Tuning a minibinder against a TPM domain-containing protein

Target, a TPM domain-containing protein or one domain of it: MCNEKIDQLVDEIIEAHDRAGFNSIFMVCPDAFGITESELKEAVEQVESVLRTDNSGDEIFSALTACDGGGVFTLSLVNANTILTI

Starting binder, the first reference: KEIKIDRKELIRTVIALLQYLLNGKISDKKAIKAKAKEELLKAVGEDAEVNEDVEEFVDYLVDQLVEAAERVIKARKNKDPHIIFFPLFLQ

Here is the predicted structure of the unmutated complex.
Amino acid sequence: MCNEKIDQLVDEIIEAHDRAGFNSIFMVCPDAFGITESELKEAVEQVESVLRTDNSGDEIFSALTACDGGGVFTLSLVNANTILTI
Amino acid sequence: KEIKIDRKELIRTVIALLQYLLNGKISDKKAIKAKAKEELLKAVGEDAEVNEDVEEFVDYLVDQLVEAAERVIKARKNKDPHIIFFPLFLQ
């Protein structure tokens, strides 16, 4: 039923990730997207799987954290093997 | 400007600050920015000496963090369906 919404969210996160890179933080309001928390978690797991495939041999993690009583979620896509430079 | 910083601790601190801002109320930006700067410098200082470059980086993060939180609050209030991202580093 909601697979199309999940696929769309996955595509949007991957597109944002392609622009921002790892170690960026994304914020999403699931009710504004018309999805549940469970659907958001499923989309994040799919993004994680794609990134692991594309970055074989790296430690890839996602961190999804509820804020504002579950009205906002923060998503971080982490590659532990990249070095931060400033 | 190659400074090695533990990304997990920095990201965890940023997420905790976002949770604080989004769960509380942004009522005093100066106080909020001062608190955020203190926490971020503490997190960065575990791995690197705090110098002018690190302090400038943290000032950048603080400004971006508060702006991102404000954008999310506004987007949620308006039911605006979009993803707001907060890049921690210039690409």
């Amino acid at each position: 039923m909601c697979n199309e919404k999940i696929d769309q969210l996955v595509d949007e996160i991957i597109e944002a990730h392609d622009r921002a890179g790892f170690n960026s933080i994304f914020m999403v309001c699931p009710d504004a997207f018309g999805i549940t928390e469970s659907e958001l978690k499923e989309a994040v797991e799919q993004v994680e799987s794609v990134l692991r495939t594309d970055n074989s041999g790296d430690e890839i993690f996602s961190a999804l954290t509820a804020c504002d009583g579950g009205g906002v979620f923060t998503l971080s896509l982490v590659n532990a093997n990249t070095i931060l430079t400033i | 400007k190659e400074i090695k910083i533990d990304r997990k601790e920095l990201i965890r601190t940023v997420i905790a600050l976002l949770q604080y801002l989004l769960n509380g109320k942004i009522s005093d930006k100066k106080a909020i920015k001062a608190k955020a700067k203190e926490e971020l410098l503490k997190a960065v200082g575990e791995d690197a000496e705090v110098n002018e470059d690190v302090e400038e980086f943290v000032d950048y993060l603080v400004d971006q963090l508060v702006e991102a939180a404000e954008r999310v609050i506004k987007a949620r209030k308006n039911k605006d369906p979009h993803i707001i991202f907060f890049p921690l580093f210039l690409q």

Every structure and outcome here comes from computer prediction, not from an experiment.

1. Q: Arg76, in the binder's third helix, lies against target Cys29, Asp68 and Gly71, holding Asp68 by a salt bridge and a backbone hydrogen bond. Is my colleague right that R76Q is predicted to bind more poorly than the reference? A: No, predicted binding is comparable, and the reference stays. Gln76 touches target Cys29 and Val72 and hydrogen-bonds to Asp68, so a neutral polar partner apparently suffices.

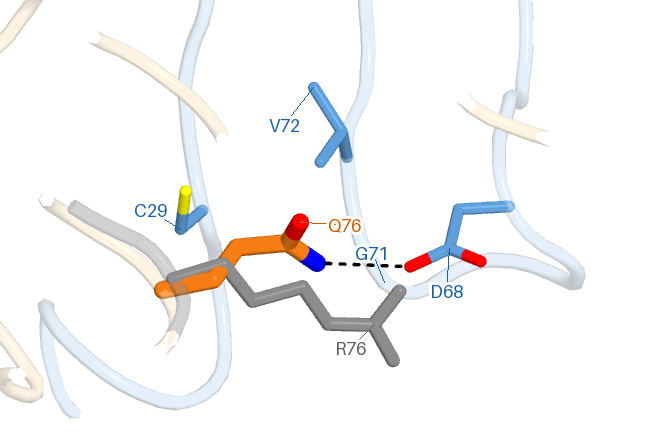
R76Q beside target Cys29, Asp68, Gly71 and Val72, with the old side chain gray, the new one orange and target residues blue. Throughout, dashed lines are the polar contacts of just the one model drawn; a bond that most other predictions lack is treated as absent in the text.

2. Q: Binder Lys1 grazes target Ile86, while Ile11 in the first helix brushes target Ile25, Ser76 and Val78. Should I prioritize K1Y with I11Q? A: There is no particular reason to, as predicted binding is about unchanged. Tyr1 rests against target Ile86 and pairs with its backbone, and Gln11 hydrogen-bonds to target Ser76. The binder's N-terminal contacts rearrange, so gains may offset losses.

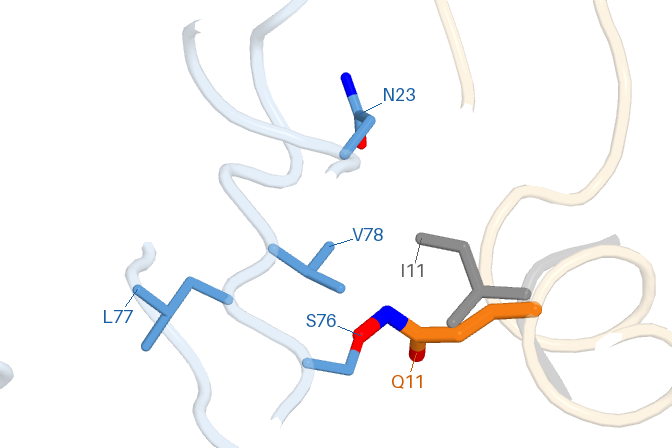
I11Q beside target Asn23, Ser76 and Val78.

3. Q: Leu22, in the binder's first helix, contacts target Cys67 and Val72. Is L22I predicted to be better, worse or the same? A: About the same. Ile22 leans on target Asp68 instead, and binder Lys25 gains a salt bridge to that aspartate, perhaps compensating for the lost nonpolar contacts.

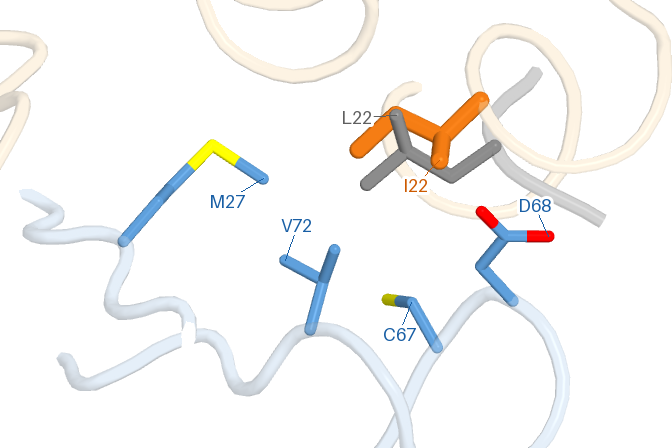
L22I beside target Cys67, Asp68 and Val72.

4. Q: Binder Glu2 touches target Thr85, and Leu18 in the first helix sits against target Met27. Does E2L with L18Y make the binder less effective in the prediction? A: Yes, and the mutant is dropped. Its placement on the target is too uncertain to read contacts from. A bulky, polar-tipped tyrosine might fit poorly beside Met27, but neither mutation is tested alone.

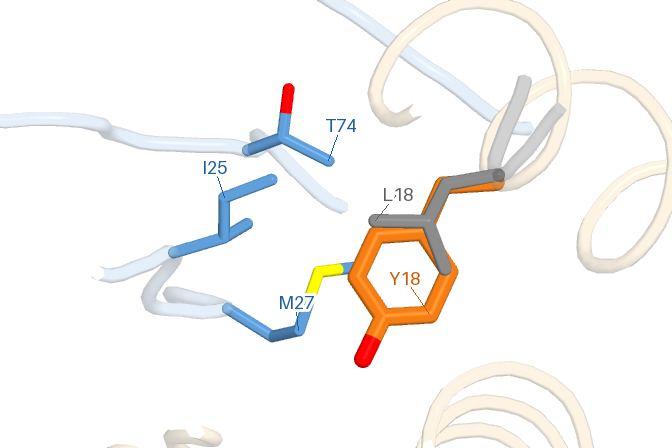
L18Y with target Ile25, Met27 and Thr74.

5. Q: Phe85, on the binder's strand, rests against target Phe26. My colleague expects F85E to weaken binding; does the prediction agree? A: No, it is predicted to bind far more strongly and becomes the reference. Glu85 still touches target Phe26, reaches Ala16 and forms a salt bridge with Arg19. The likely advantage is that its carbon stem preserves packing while its carboxylate meets a positive charge that phenylalanine cannot pair with.

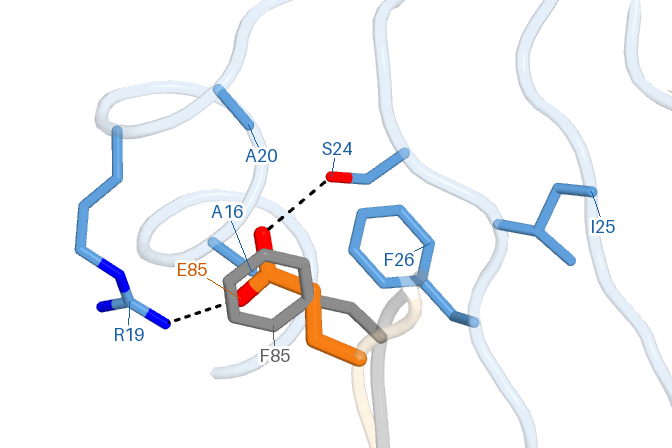
F85E beside target Ala16, Arg19 and Phe26.

6. Q: Binder Ile5 pairs backbones with target Leu84 and touches Ile86, while Val14 in the first helix meets target Ile25. Should I prioritize I5V with V14I? A: No, predicted binding falls. Val5 touches target Leu84 but loses the backbone bond and the Ile86 contact, whereas Ile14 keeps Ile25. A looser hold on the target's tail may be responsible, though the two mutations are not separated.

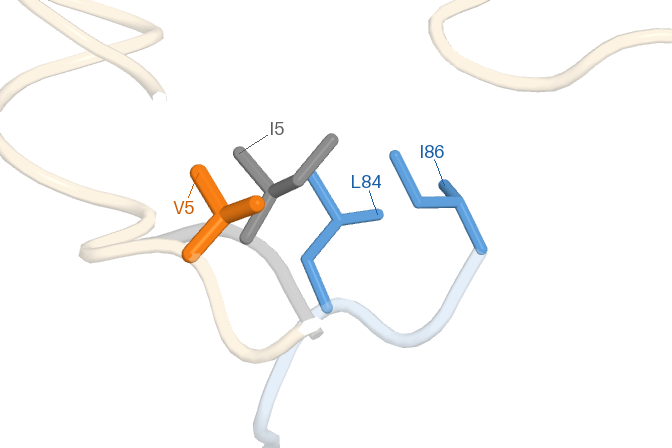
I5V beside target Leu84 and Ile86.

7. Q: Ile3, in the binder's N-terminal loop, lies along target Ile86 and hydrogen-bonds to it backbone to backbone. How does I3M compare with the reference in predicted binding? A: It is worse. Met3 still touches target Ile86, but that backbone bond disappears, as does the one from binder Ile5 to target Leu84. Isoleucine branches close to the main chain and favors extended conformations, so it probably supports this pairing better.

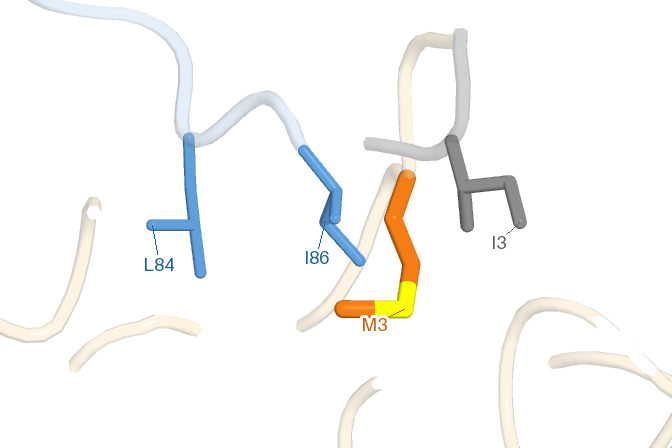
I3M beside target Leu84 and Ile86.

8. Q: Gln19, in the binder's first helix, contacts target Thr65 and Cys67 and hydrogen-bonds to the backbone of Ala66. Is Q19I expected to make the binder less effective? A: Yes, predicted binding weakens. Of those partners, Ile19 keeps only Cys67. It has no side-chain amide, which likely leaves a polar group on the target's strand unsatisfied.

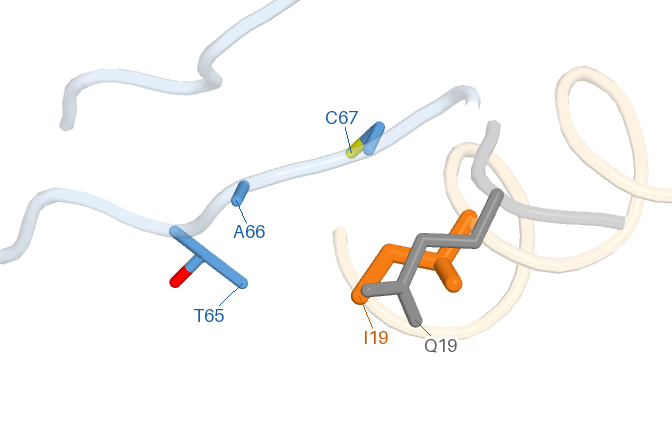
Q19I beside target Thr65, Ala66 and Cys67.

9. Q: Phe89, near the binder's C-terminus, touches target Asn23. Is it true, as my colleague thinks, that F89L is predicted to bind more poorly? A: No, predicted binding improves, and this mutant is the new reference. Leu89 keeps target Asn23 and also reaches Leu84. A smaller nonpolar side chain may settle between them more easily than a rigid ring.

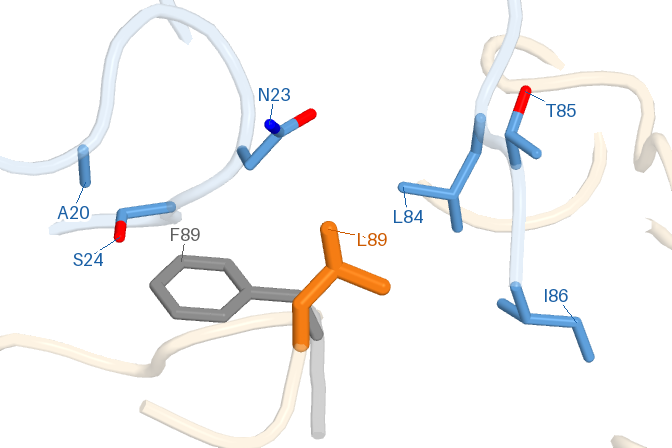
F89L among target Ala20, Asn23 and Leu84.

10. Q: Asp80, in the loop before the binder's strand, only skims target Ala32. Should I prioritize D80K? A: No, predicted binding falls steeply. Lys80 makes the same faint contact, while binder Leu22 loses target Val72 and binder Arg76 loses target Cys29. The local contacts do not explain so large a drop; the aspartate may help shape the binder's own loop.

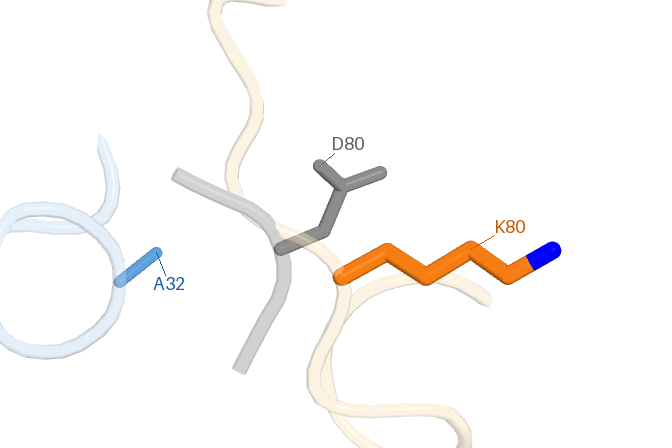
D80K near target Ala32.

11. Q: Binder Arg76 touches target Cys29 and Gly71 and bonds to both the side chain and backbone of Asp68. Is R76K predicted to be better, worse or the same? A: About the same, so arginine stays. Lys76 retains the Cys29 contact and the salt bridge. As with glutamine, a long polar side chain able to reach Asp68 seems enough.

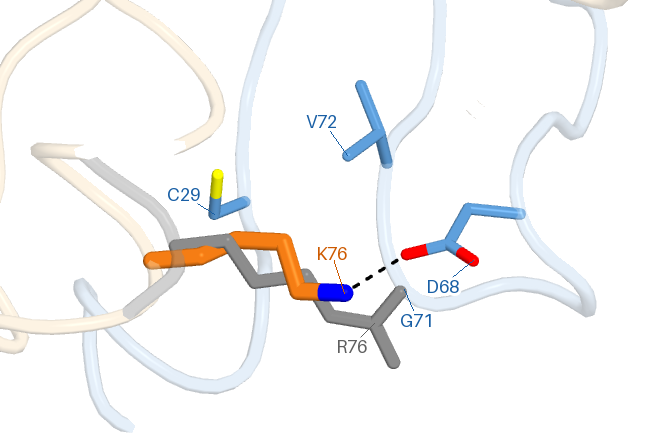
R76K beside target Cys29, Asp68 and Gly71.

12. Q: Phe86, on the binder's strand, covers target Ile25 and pairs with its backbone. Does F86T leave the binder less effective in the prediction? A: Yes, far less. Thr86 keeps both interactions, although binder His82 loses a hydrogen bond to target Glu12. Threonine offers much less nonpolar surface than a ring, so it plausibly underfills the space beside Ile25.

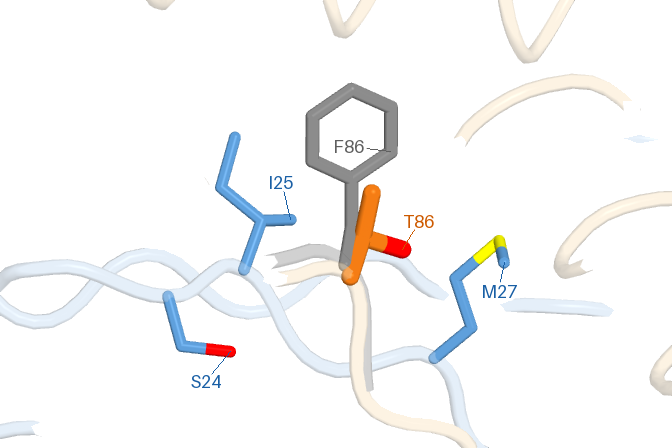
F86T beside target Ser24, Ile25 and Met27.

13. Q: Binder Ile83, just before the strand, nestles against target Glu12, Ile13 and Phe26. My colleague expects I83H to bind more poorly; is that the prediction? A: Yes, your colleague and the prediction agree. His83 hydrogen-bonds to target Glu12 and keeps Phe26 but loses Ile13. Binder His82 gives up its own bond to Glu12, and binder Ile11 parts from target Ile25. The mutant seems merely to swap one hydrogen bond for another while sacrificing nonpolar packing.

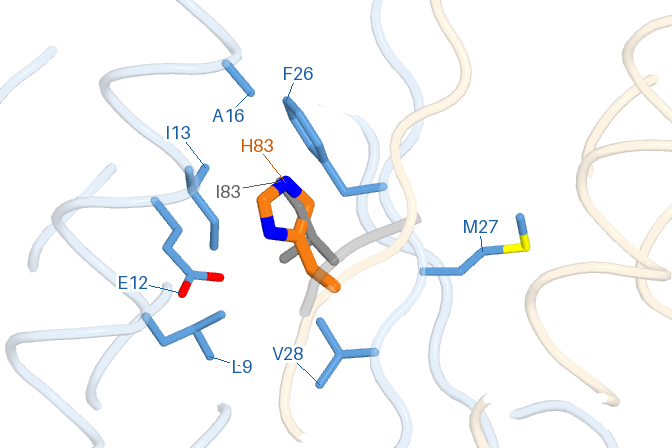
I83H among target Glu12, Ile13 and Phe26.

14. Q: Binder Lys4 contacts target Ile83, and Phe57 in the third helix contacts target Leu84 and Ile86. Should I prioritize K4I with F57Y? A: Yes, predicted binding rises, and the pair enters the reference. Ile4 only grazes target Leu84 and Thr85, and Tyr57 keeps just Ile86. However, binder Ile5 gains contact with target Leu84, and binder Arg7 adds hydrogen bonds to target Thr82 and the Ile83 backbone. The benefit may come from a better-seated N-terminal segment, but neither mutation can be credited alone.

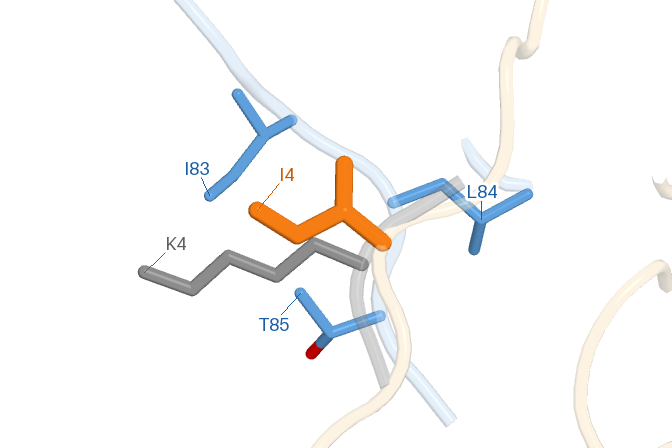
K4I beside target Ile83, Leu84 and Thr85.

15. Q: Asp53, in the binder's third helix, makes glancing contact with target Ile86. Is predicted binding better, worse or the same with D53K? A: About the same, and the reference stands. Lys53 lies against target Ile86 and hydrogen-bonds to its backbone. A bond at the very end of the chain is probably exposed to water and worth little.

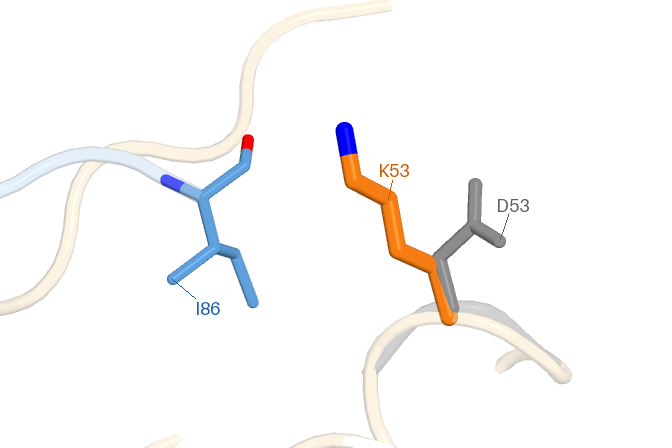
D53K beside target Ile86.

16. Q: Pro87, on the binder's strand, lightly touches target Asn23 and Ser24. Is P87T predicted to make the binder less effective? A: Yes, less effective. Thr87 hydrogen-bonds to target Ser24, but binder Phe86 loses its packing with target Ile25, and binder Arg7 shifts from the backbone of target Ile83 to that of Phe22. Proline's rigidity may help hold the neighboring ring in place.

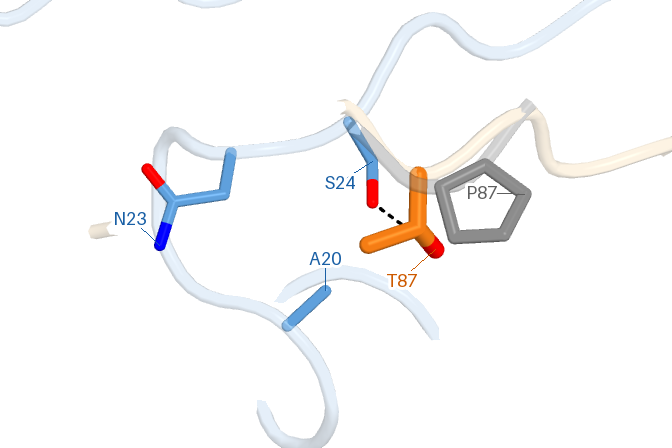
P87T beside target Ala20, Asn23 and Ser24.

17. Q: Lys30, in the binder's second helix, has no lasting contact with the target. Is my colleague right to expect poorer binding from K30E? A: No, predicted binding is comparable, and lysine stays. Glu30 also remains clear of the target, which presumably explains why reversing the charge matters so little.

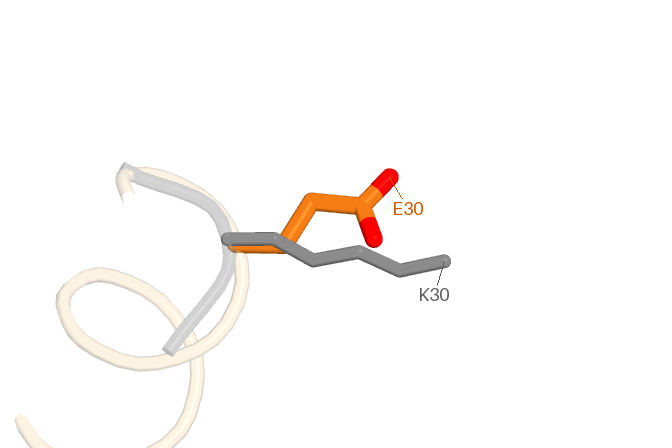
K30E, with no target residue close enough to draw.

18. Q: Binder Leu22 now rests against target Asp68, while Phe86 covers target Ile25 and pairs with its backbone. Should I prioritize L22W with F86I? A: No, predicted binding drops sharply. Trp22 spreads across target Met27, Thr65, Cys67, Val72 and Thr74. Ile86 keeps the backbone bond but moves its side-chain contact to target Met27, and binder Ile11 also loses target Ile25. Removing the ring may hurt, as it seems to in F86T, or tryptophan may crowd the interface; this mutant cannot distinguish the two.

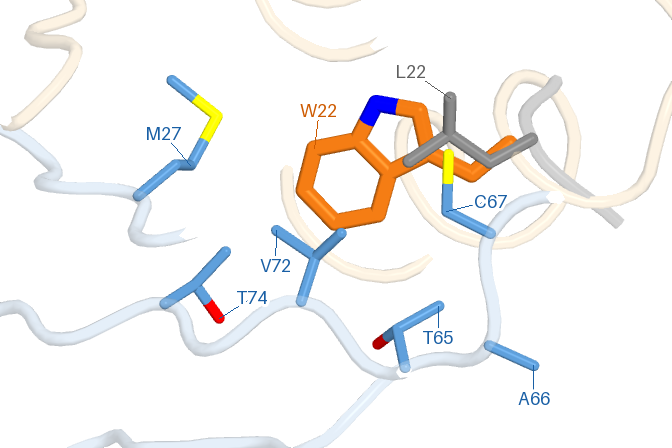
L22W among target Met27, Thr65, Cys67, Val72 and Thr74, with the old binder laid onto the new pose.

The best design is the reference from mutant 14, carrying K4I, F57Y, F85E and F89L. It is predicted to bind far better than the start, with a confidently modelled interface.

Final binder: KEIIIDRKELIRTVIALLQYLLNGKISDKKAIKAKAKEELLKAVGEDAEVNEDVEEYVDYLVDQLVEAAERVIKARKNKDPHIIEFPLLLQ

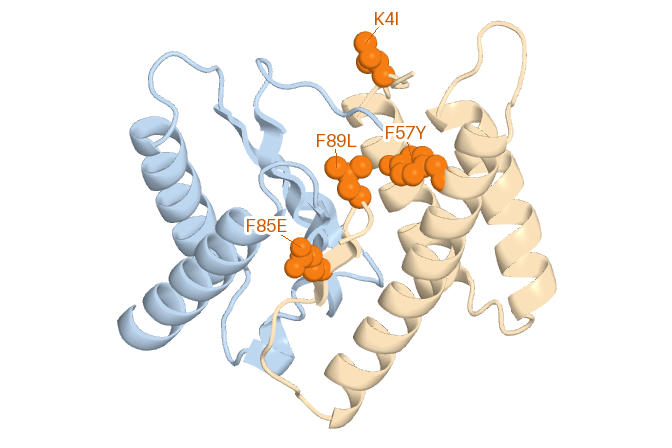
The whole final complex, with the target pale blue, the binder pale orange and side chains that differ from the start as orange spheres.

What does this target want? The predictions favor a binder strand whose positions 84 and 86 pair with the backbone of target Met27 and Ile25. Along and beside it, they favor nonpolar Ile83 against target Ile13 and Phe26, an acidic Glu85 facing target Arg19, aromatic Phe86 over target Ile25, a rigid Pro87, and Leu89 reaching target Leu84.

They also favor a hold on the target's tail, with binder Ile3 and Ile5 pairing with target Ile86 and Leu84, supported by binder Arg7 and the combination of Ile4 and Tyr57. The binder's helices supply nonpolar side chains at 14, 18 and 72 over the target's strands, a glutamine at 19 for the backbone of target Ala66, and a long polar residue at 76, charged or not, for target Asp68.

The predictions argue against losing the ring at binder position 86, placing lysine at 80, loosening the N-terminal backbone pairing, or giving up nonpolar packing for a new hydrogen bond.